# Shaping a minibinder against a bacterial DUF177 protein

Our target was a bacterial protein containing a DUF177 domain. Its site centred on an acidic helix, flanked by loops and by strands bearing hydrophobic side chains. Everything said here about structure and binding came from computational prediction, with nothing measured.

The target sequence: MRIVLRKVTKTPLDFEVVSNEIAFKGYLEYHSAKLILLKAKISGTLEKSCDICAEDFDLMVNEDIEFFINDGIFEDDDSTLLDVVESLDGNVDIEELLRSEIELIKSDYHSCNNCRALVASAAQAK

The starting binder, 65 residues long: WNKKFFRFKKMLKFLPILLKNLKKLSPEQRERIEKMKKNISSYAKGGVSMRDLRFLAQLYVRVQQ

The binder's first and third helices met the target's helix and the loop after it, from Glu96 to Tyr109, while its second helix reached the target's Ile73 and Leu88. In each round, a script made substitutions in the working design, the best binder up to that point.

## The third helix and its neighbours

We began with histidine in place of the binder's Ala57, which sat against the target's Ser100 and Leu104. The prediction was that this mutant should bind less avidly than the working design. No reliable pose emerged, and the likely explanation was that a ring could not fit where a methyl group had.

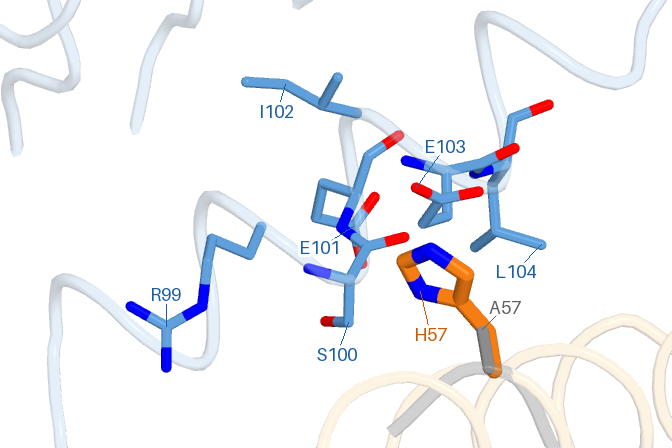
Histidine in place of Ala57 near the target's Ser100 and Leu104, overlaid on the earlier pose, with the old side chain gray, the new one orange and target residues blue. Each close-up shows one of several predicted models, with close polar atoms joined by dashes; the description keeps to bonds found in a majority of the models.

Round two put glutamine in place of Lys13, aspartate in place of Arg51, lysine in place of Leu53 and glutamate in place of Arg62. The old charged residues had paired with the target's Glu103, Asp76 and Glu96, respectively, and Leu53 had grazed its Leu104. With these in place, the modelled binder appeared to underperform the working design. Its position was uncertain, but turning positive charges negative beside an acidic surface plausibly caused repulsion.

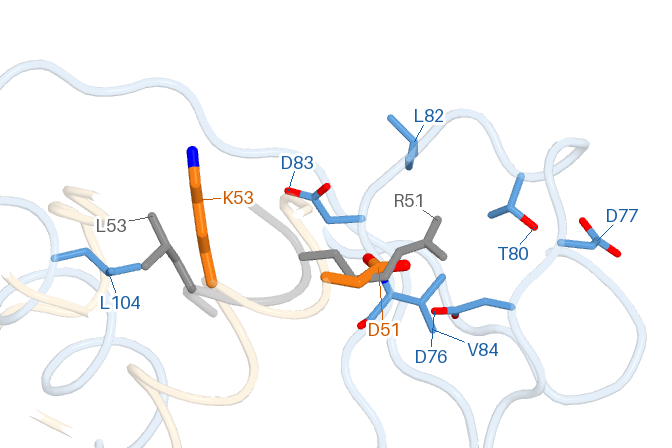
Aspartate in place of Arg51 and lysine in place of Leu53, overlaid on the earlier pose near the target's Asp76, Asp83 and Leu104.

Next came leucine in place of Gln58, which rested on the target's Ser100. Scoring this substitution suggested better predicted binding, and it was carried forward. Leu58 lay against the target's Glu96 as well as Ser100, probably covering that stretch of helix better than a polar amide could. Farther off, the binder's Lys10 settled on the target's Leu104, and its Lys13 hydrogen-bonded to the target's Ser107.

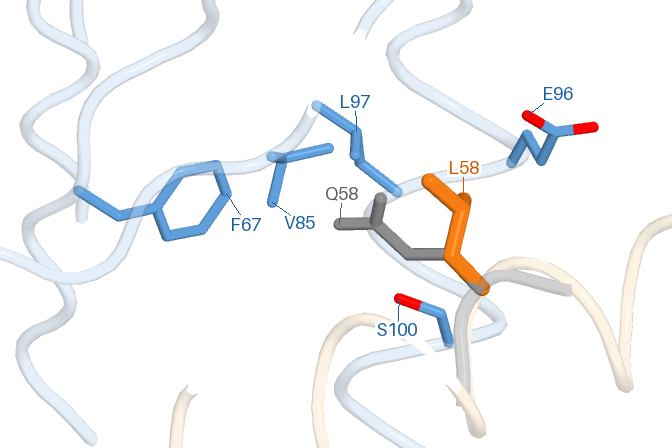
Leucine in place of Gln58, with the target's Glu96, Leu97 and Ser100.

Round four tried arginine in place of Phe14, alanine in place of Glu28 and lysine in place of Arg62. Phe14 had covered the target's Glu103 and Leu104, Glu28 had touched its Ile73, and Arg62 had paired with its Glu96. When these were introduced, the predicted complex was weaker. Lys62 kept the salt bridge, and Ala28 only brushed Ile73. Arg14 bonded to the target's Glu103 and Ser107 but left Leu104, while the binder's Lys13 lost its hydrogen bond. New polar contacts perhaps could not repay the lost packing.

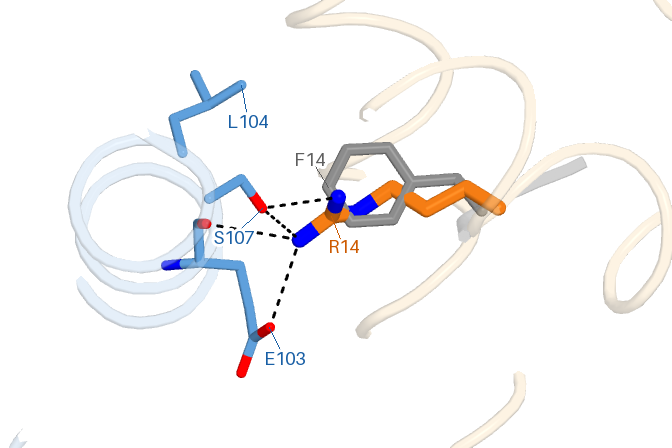
Arginine in place of Phe14, with the target's Glu103, Leu104 and Ser107.

We then had leucine in place of both Phe6 and Lys10, glutamine in place of Lys13 and methionine in place of Leu58. The originals had met, in order, the target's Tyr109, its Leu104, Ser107 and Asp108, its Glu103 and Ser107, and its Glu96 and Ser100. The effect on predicted binding, judged against the working design, was a large reduction. No dependable pose remained; stripping an aromatic ring and the lysines' salt bridges from the first helix may have cost too much at once.

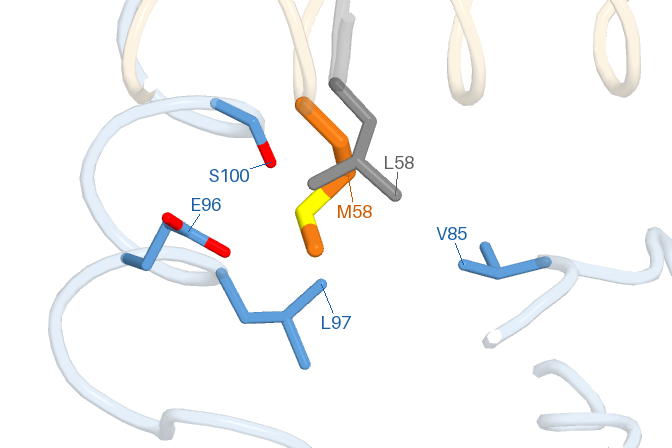
Methionine in place of Leu58, with the target's Val85, Glu96 and Ser100.

Round six placed lysine in place of Glu28, beside the target's Ile73, and arginine in place of Leu58, over its Glu96 and Ser100. Benchmarked against the working design, the variant ranked lower for predicted binding. It could not be placed with confidence. Extra positive charge might have seemed suited to this target, but position 58 probably preferred a nonpolar side chain.

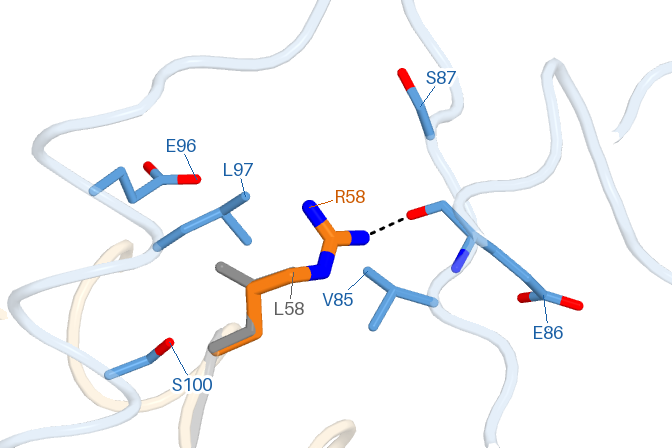
Arginine in place of Leu58, with the target's Val85, Glu96 and Ser100.

## The rim of the site

Round seven made one substitution, serine in place of Glu28, the second-helix residue leaning on the target's Ile73. By prediction, this mutant should bind about as well as the working design, which was retained. Serine hardly reached Ile73, suggesting that the contact contributed little.

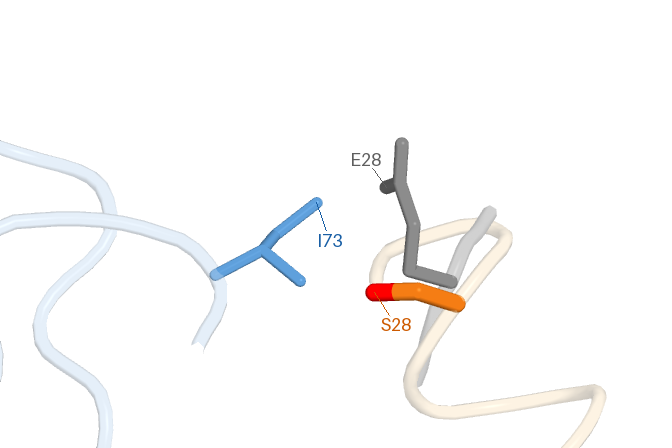
Serine in place of Glu28, with the target's Ile73.

Round eight combined aspartate in place of Ser26, glutamine in place of Glu28, tyrosine in place of Arg51 and arginine in place of Tyr60. Ser26 had skimmed the target's Leu88, and the others had contacted its Ile73, Asp76 and Glu103, respectively. With these in place, the modelled binder appeared to fall far short of the working design. No trustworthy pose was found. Bulk at position 51 or the missing ring at 60 could have been responsible.

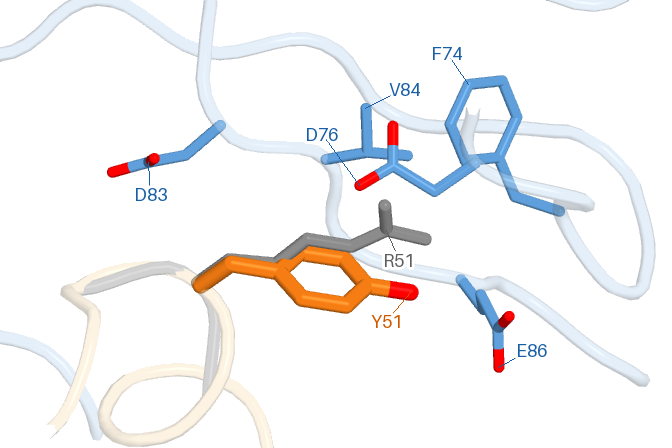
Tyrosine in place of Arg51, with the target's Asp76, Asp83 and Val84.

Then came methionine in place of Glu28, again facing the target's Ile73. Scoring suggested essentially unchanged predicted binding, so glutamate stayed. Methionine did nestle against Ile73, but with acidic, small and hydrophobic residues all faring alike, this position seemed to matter little.

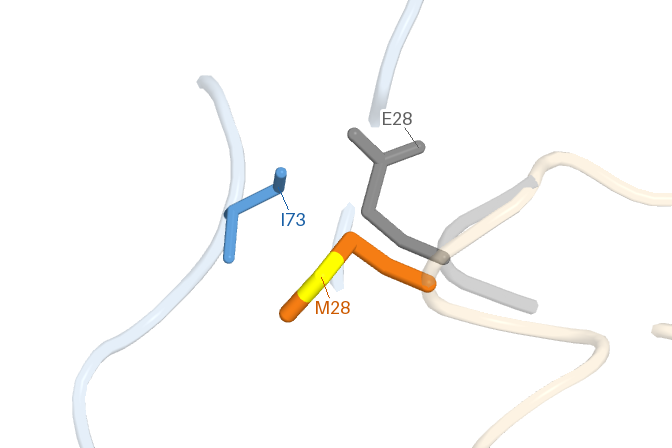
Methionine in place of Glu28, with the target's Ile73.

Round ten brought histidine in place of Tyr60, which lay on the target's Glu103, and glutamate in place of the terminal Gln65, which just reached its Arg99. When both were introduced, the computed complex was weaker. His60 largely withdrew from Glu103. Glu65 formed a salt bridge with Arg99 but came near the target's Glu96, where repulsion may have offset the gain. The binder's Lys10 and Phe14 also slipped off the target's Leu104, and its Lys13 off Ser107.

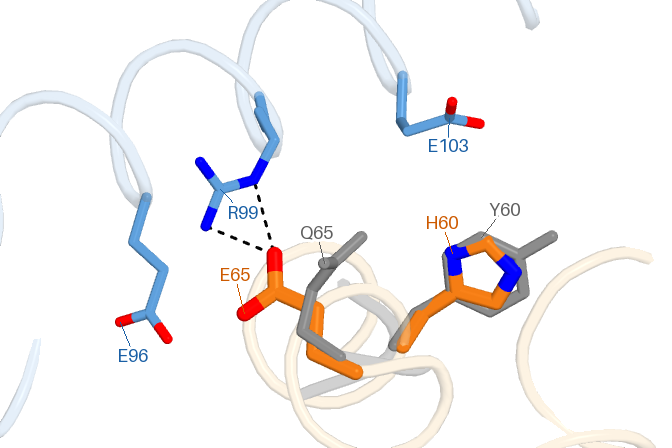
Glutamate in place of Gln65 and histidine in place of Tyr60, with the target's Glu96, Arg99 and Glu103.

## The amino terminus and the target's loops

Round eleven put leucine in place of Trp1, serine in place of Lys3, phenylalanine in place of Arg7 and asparagine in place of Arg51. Only Arg51 had held a steady contact, its salt bridge to the target's Asp76. The effect on predicted binding was an improvement, and all four were kept. Asn51 now rested on the target's Asp83 and hydrogen-bonded to its Val84 backbone, and the binder's Met50 also reached Asp83. The other new residues made no lasting contact, and the binder's Lys10 left Leu104 as its Lys13 left Ser107. A short amide plausibly suited the strand's edge, though no variant tested it alone.

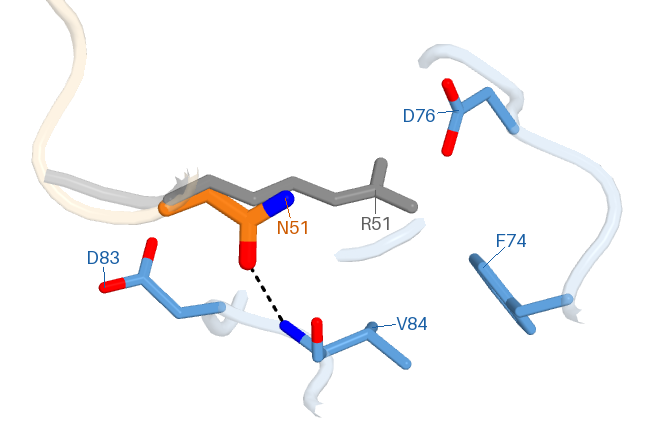
Asparagine in place of Arg51, with the target's Asp76, Asp83 and Val84.

Next we had asparagine in place of Lys10, lysine in place of Pro16 and serine in place of Lys37. Lys10 had bonded to the target's Leu104 backbone, touched its Ser107 and paired with its Asp108; the others had no steady partners. Benchmarked against the working design, this variant ranked higher for predicted binding and replaced it. Asn10 hydrogen-bonded to the Ser107 backbone, while positions 16 and 37 stayed clear. The binder's Leu1, Ser3 and Phe6 gained the target's Tyr109, Asp108 and Asp51, respectively, although its Phe14 left Leu104. A shorter residue at 10, or a helix freed of proline, may have let the amino terminus settle.

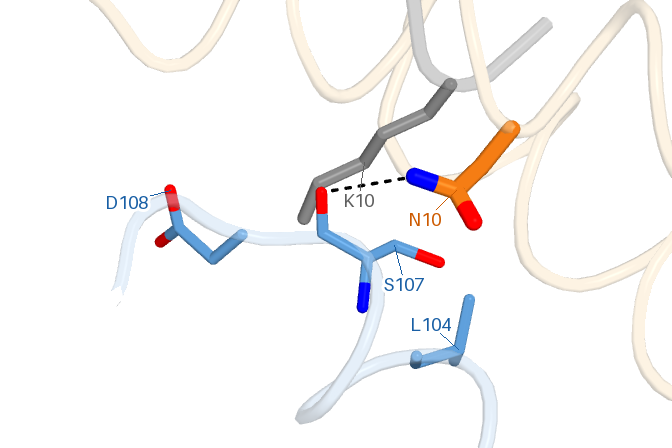
Asparagine in place of Lys10, with the target's Leu104, Ser107 and Asp108.

Round thirteen tried tyrosine in place of Phe6, isoleucine in place of Phe7 and isoleucine in place of Leu53. By then Phe6 lay against the target's Asp51, Asp108 and Tyr109, Phe7 against its Ser107 and Asp108, and Leu53 against its Leu104. This mutant was predicted to bind far less avidly. Tyr6 kept only Tyr109, Ile7 lost touch, Ile53 scarcely met Leu104, and the binder's Leu1 and Ser3 let go. Gains elsewhere, including a salt bridge from the binder's Arg32 to the target's Glu86, apparently could not make up for the looser fit.

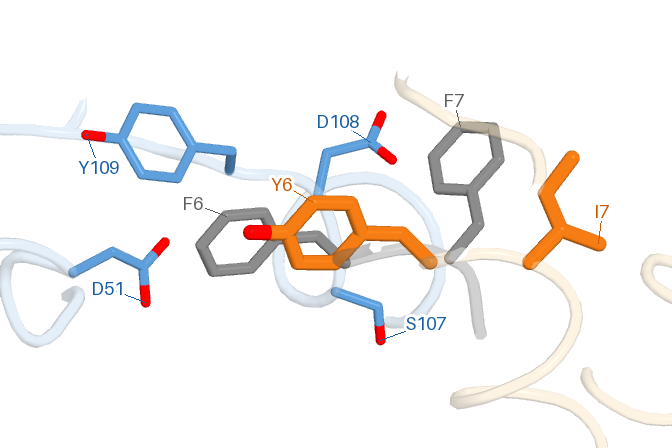
Tyrosine in place of Phe6 and isoleucine in place of Phe7, with the target's Asp51, Ser107, Asp108 and Tyr109.

## Across the first and third helices

Round fourteen introduced isoleucine in place of Leu1, glutamine in place of Arg54, valine in place of Leu58 and lysine in place of Arg62. Arg54 had lain across the target's Phe67, Val85 and Leu104 while pairing with its Asp83 and Glu101. Leu1 had touched the target's Tyr109, Leu58 its Glu96 and Ser100, and Arg62 its Glu96. With these in place, the modelled binder appeared to underperform badly, and no pose was convincing. Arg54 was a natural suspect, since glutamine offered neither its reach nor its charge.

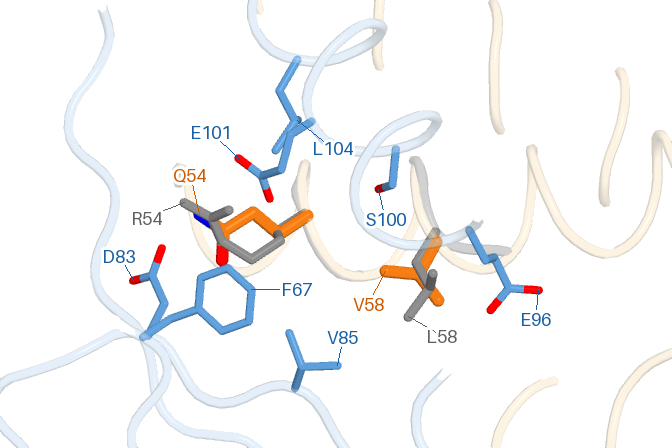
Glutamine in place of Arg54 and valine in place of Leu58, overlaid on the earlier pose near the target's Phe67, Asp83, Ser100 and Glu101.

Then came leucine in place of Lys9 in the first helix and phenylalanine in place of Leu25 in a loop; neither original steadily touched the target. Scoring suggested better predicted binding, and both joined the working design. The new residues also stayed off the target. The binder's Asn51 gained a hydrogen bond from its backbone to the target's Asp83, while its Gln65 lost one to the target's Glu96. These contacts did not explain the improvement.

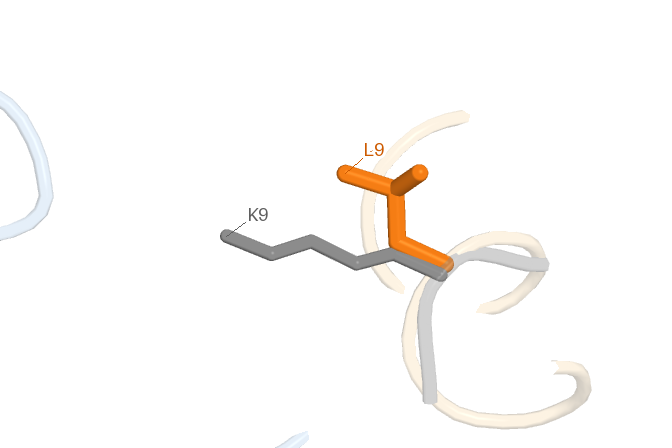
Leucine in place of Lys9, with no target residue near enough to draw.

Round sixteen used isoleucine in place of Leu1, leucine in place of Ser3, asparagine in place of Gln29 and alanine in place of Leu58. The originals had engaged, in order, the target's Tyr109, Asp108, Leu88, and Glu96 with Ser100. When these were introduced, the predicted complex was much weaker. No pose was reliable, but leucine could not supply serine's side-chain hydrogen bond, and alanine probably left a gap at 58.

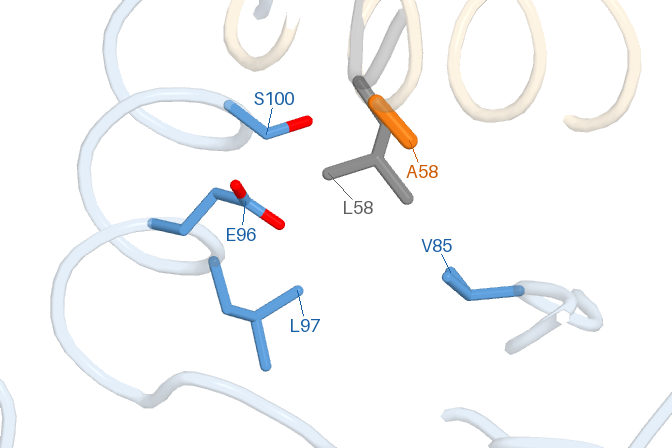
Alanine in place of Leu58, with the target's Glu96, Leu97 and Ser100.

Round seventeen paired tyrosine in place of Phe6, which sat on the target's Asp51 and Tyr109, with leucine in place of Arg62, the partner of its Glu96. The effect on computed binding was a steep reduction, leaving the binder's position unresolved. Leucine could form no salt bridge, and tyrosine's hydroxyl may have fitted poorly, as in round thirteen.

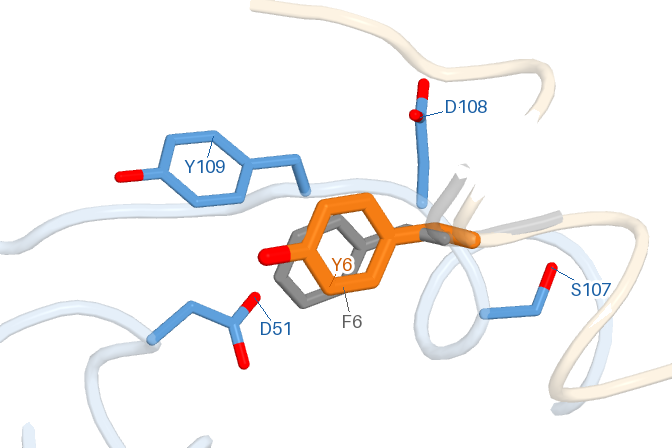
Tyrosine in place of Phe6, with the target's Asp51, Asp108 and Tyr109.

Round eighteen put histidine in place of Asn10, isoleucine in place of Leu53, arginine in place of Tyr60 and glutamate in place of Arg62. These had contacted the target's Ser107, Leu104, Glu103 and Glu96, respectively. Benchmarked against the working design, the variant ranked far lower for predicted binding, with no credible pose. An acid facing Glu96 was one likely cause among several.

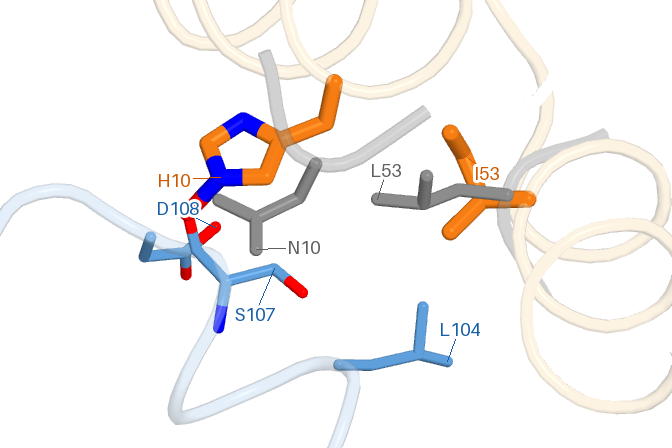
Histidine in place of Asn10 and isoleucine in place of Leu53, with the target's Leu104, Ser107 and Asp108.

## The interface as a whole

The best design came from round fifteen and carried the substitutions of rounds three, eleven, twelve and fifteen. Its predicted binding was far better than the starting binder's, and its interface was modelled with confidence.

Its sequence: LNSKFFFFLNMLKFLKILLKNLKKFSPEQRERIEKMSKNISSYAKGGVSMNDLRFLALLYVRVQQ

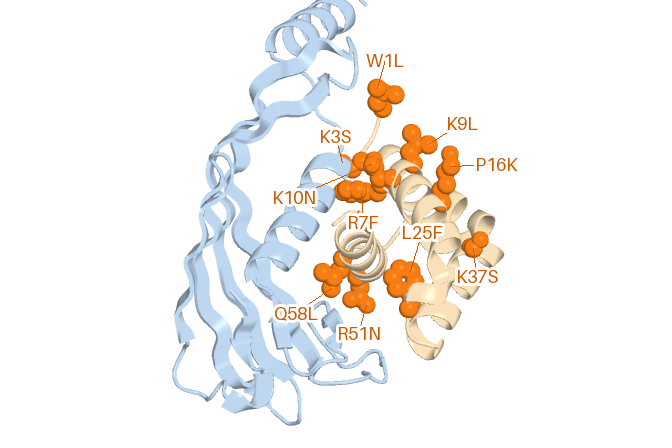
The whole final complex, with the target pale blue, the binder pale orange and side chains differing from the start as orange spheres.

So what did this target want? On the binder's third helix, the predictions favored leucine at 58 over the target's Glu96 and Ser100, and alanine rather than a bulky ring at 57, both supported by single substitutions. Grouped substitutions pointed, less firmly, to arginine at 54 between the target's hydrophobic strands and its Asp83 and Glu101, asparagine at 51 against its Val84 backbone, and a positive charge at 62 for its Glu96. They also favored leucine at 53 on the target's Leu104, with Tyr60, Phe14 and Lys13 of the binder around the target's Glu103.

At the binder's amino terminus, the predictions favored leucine at 1 and phenylalanine at 6 and 7 for packing, with serine at 3 and asparagine at 10 for hydrogen bonds, all along the target's Ser107 to Tyr109. Position 28 was tolerant. The things to avoid were acids facing the target's acids, tyrosine at 6, and the assumption that an acidic target would reward positive charge everywhere: the favored design gave up several lysines and arginines, and fit seemed to count as much as charge.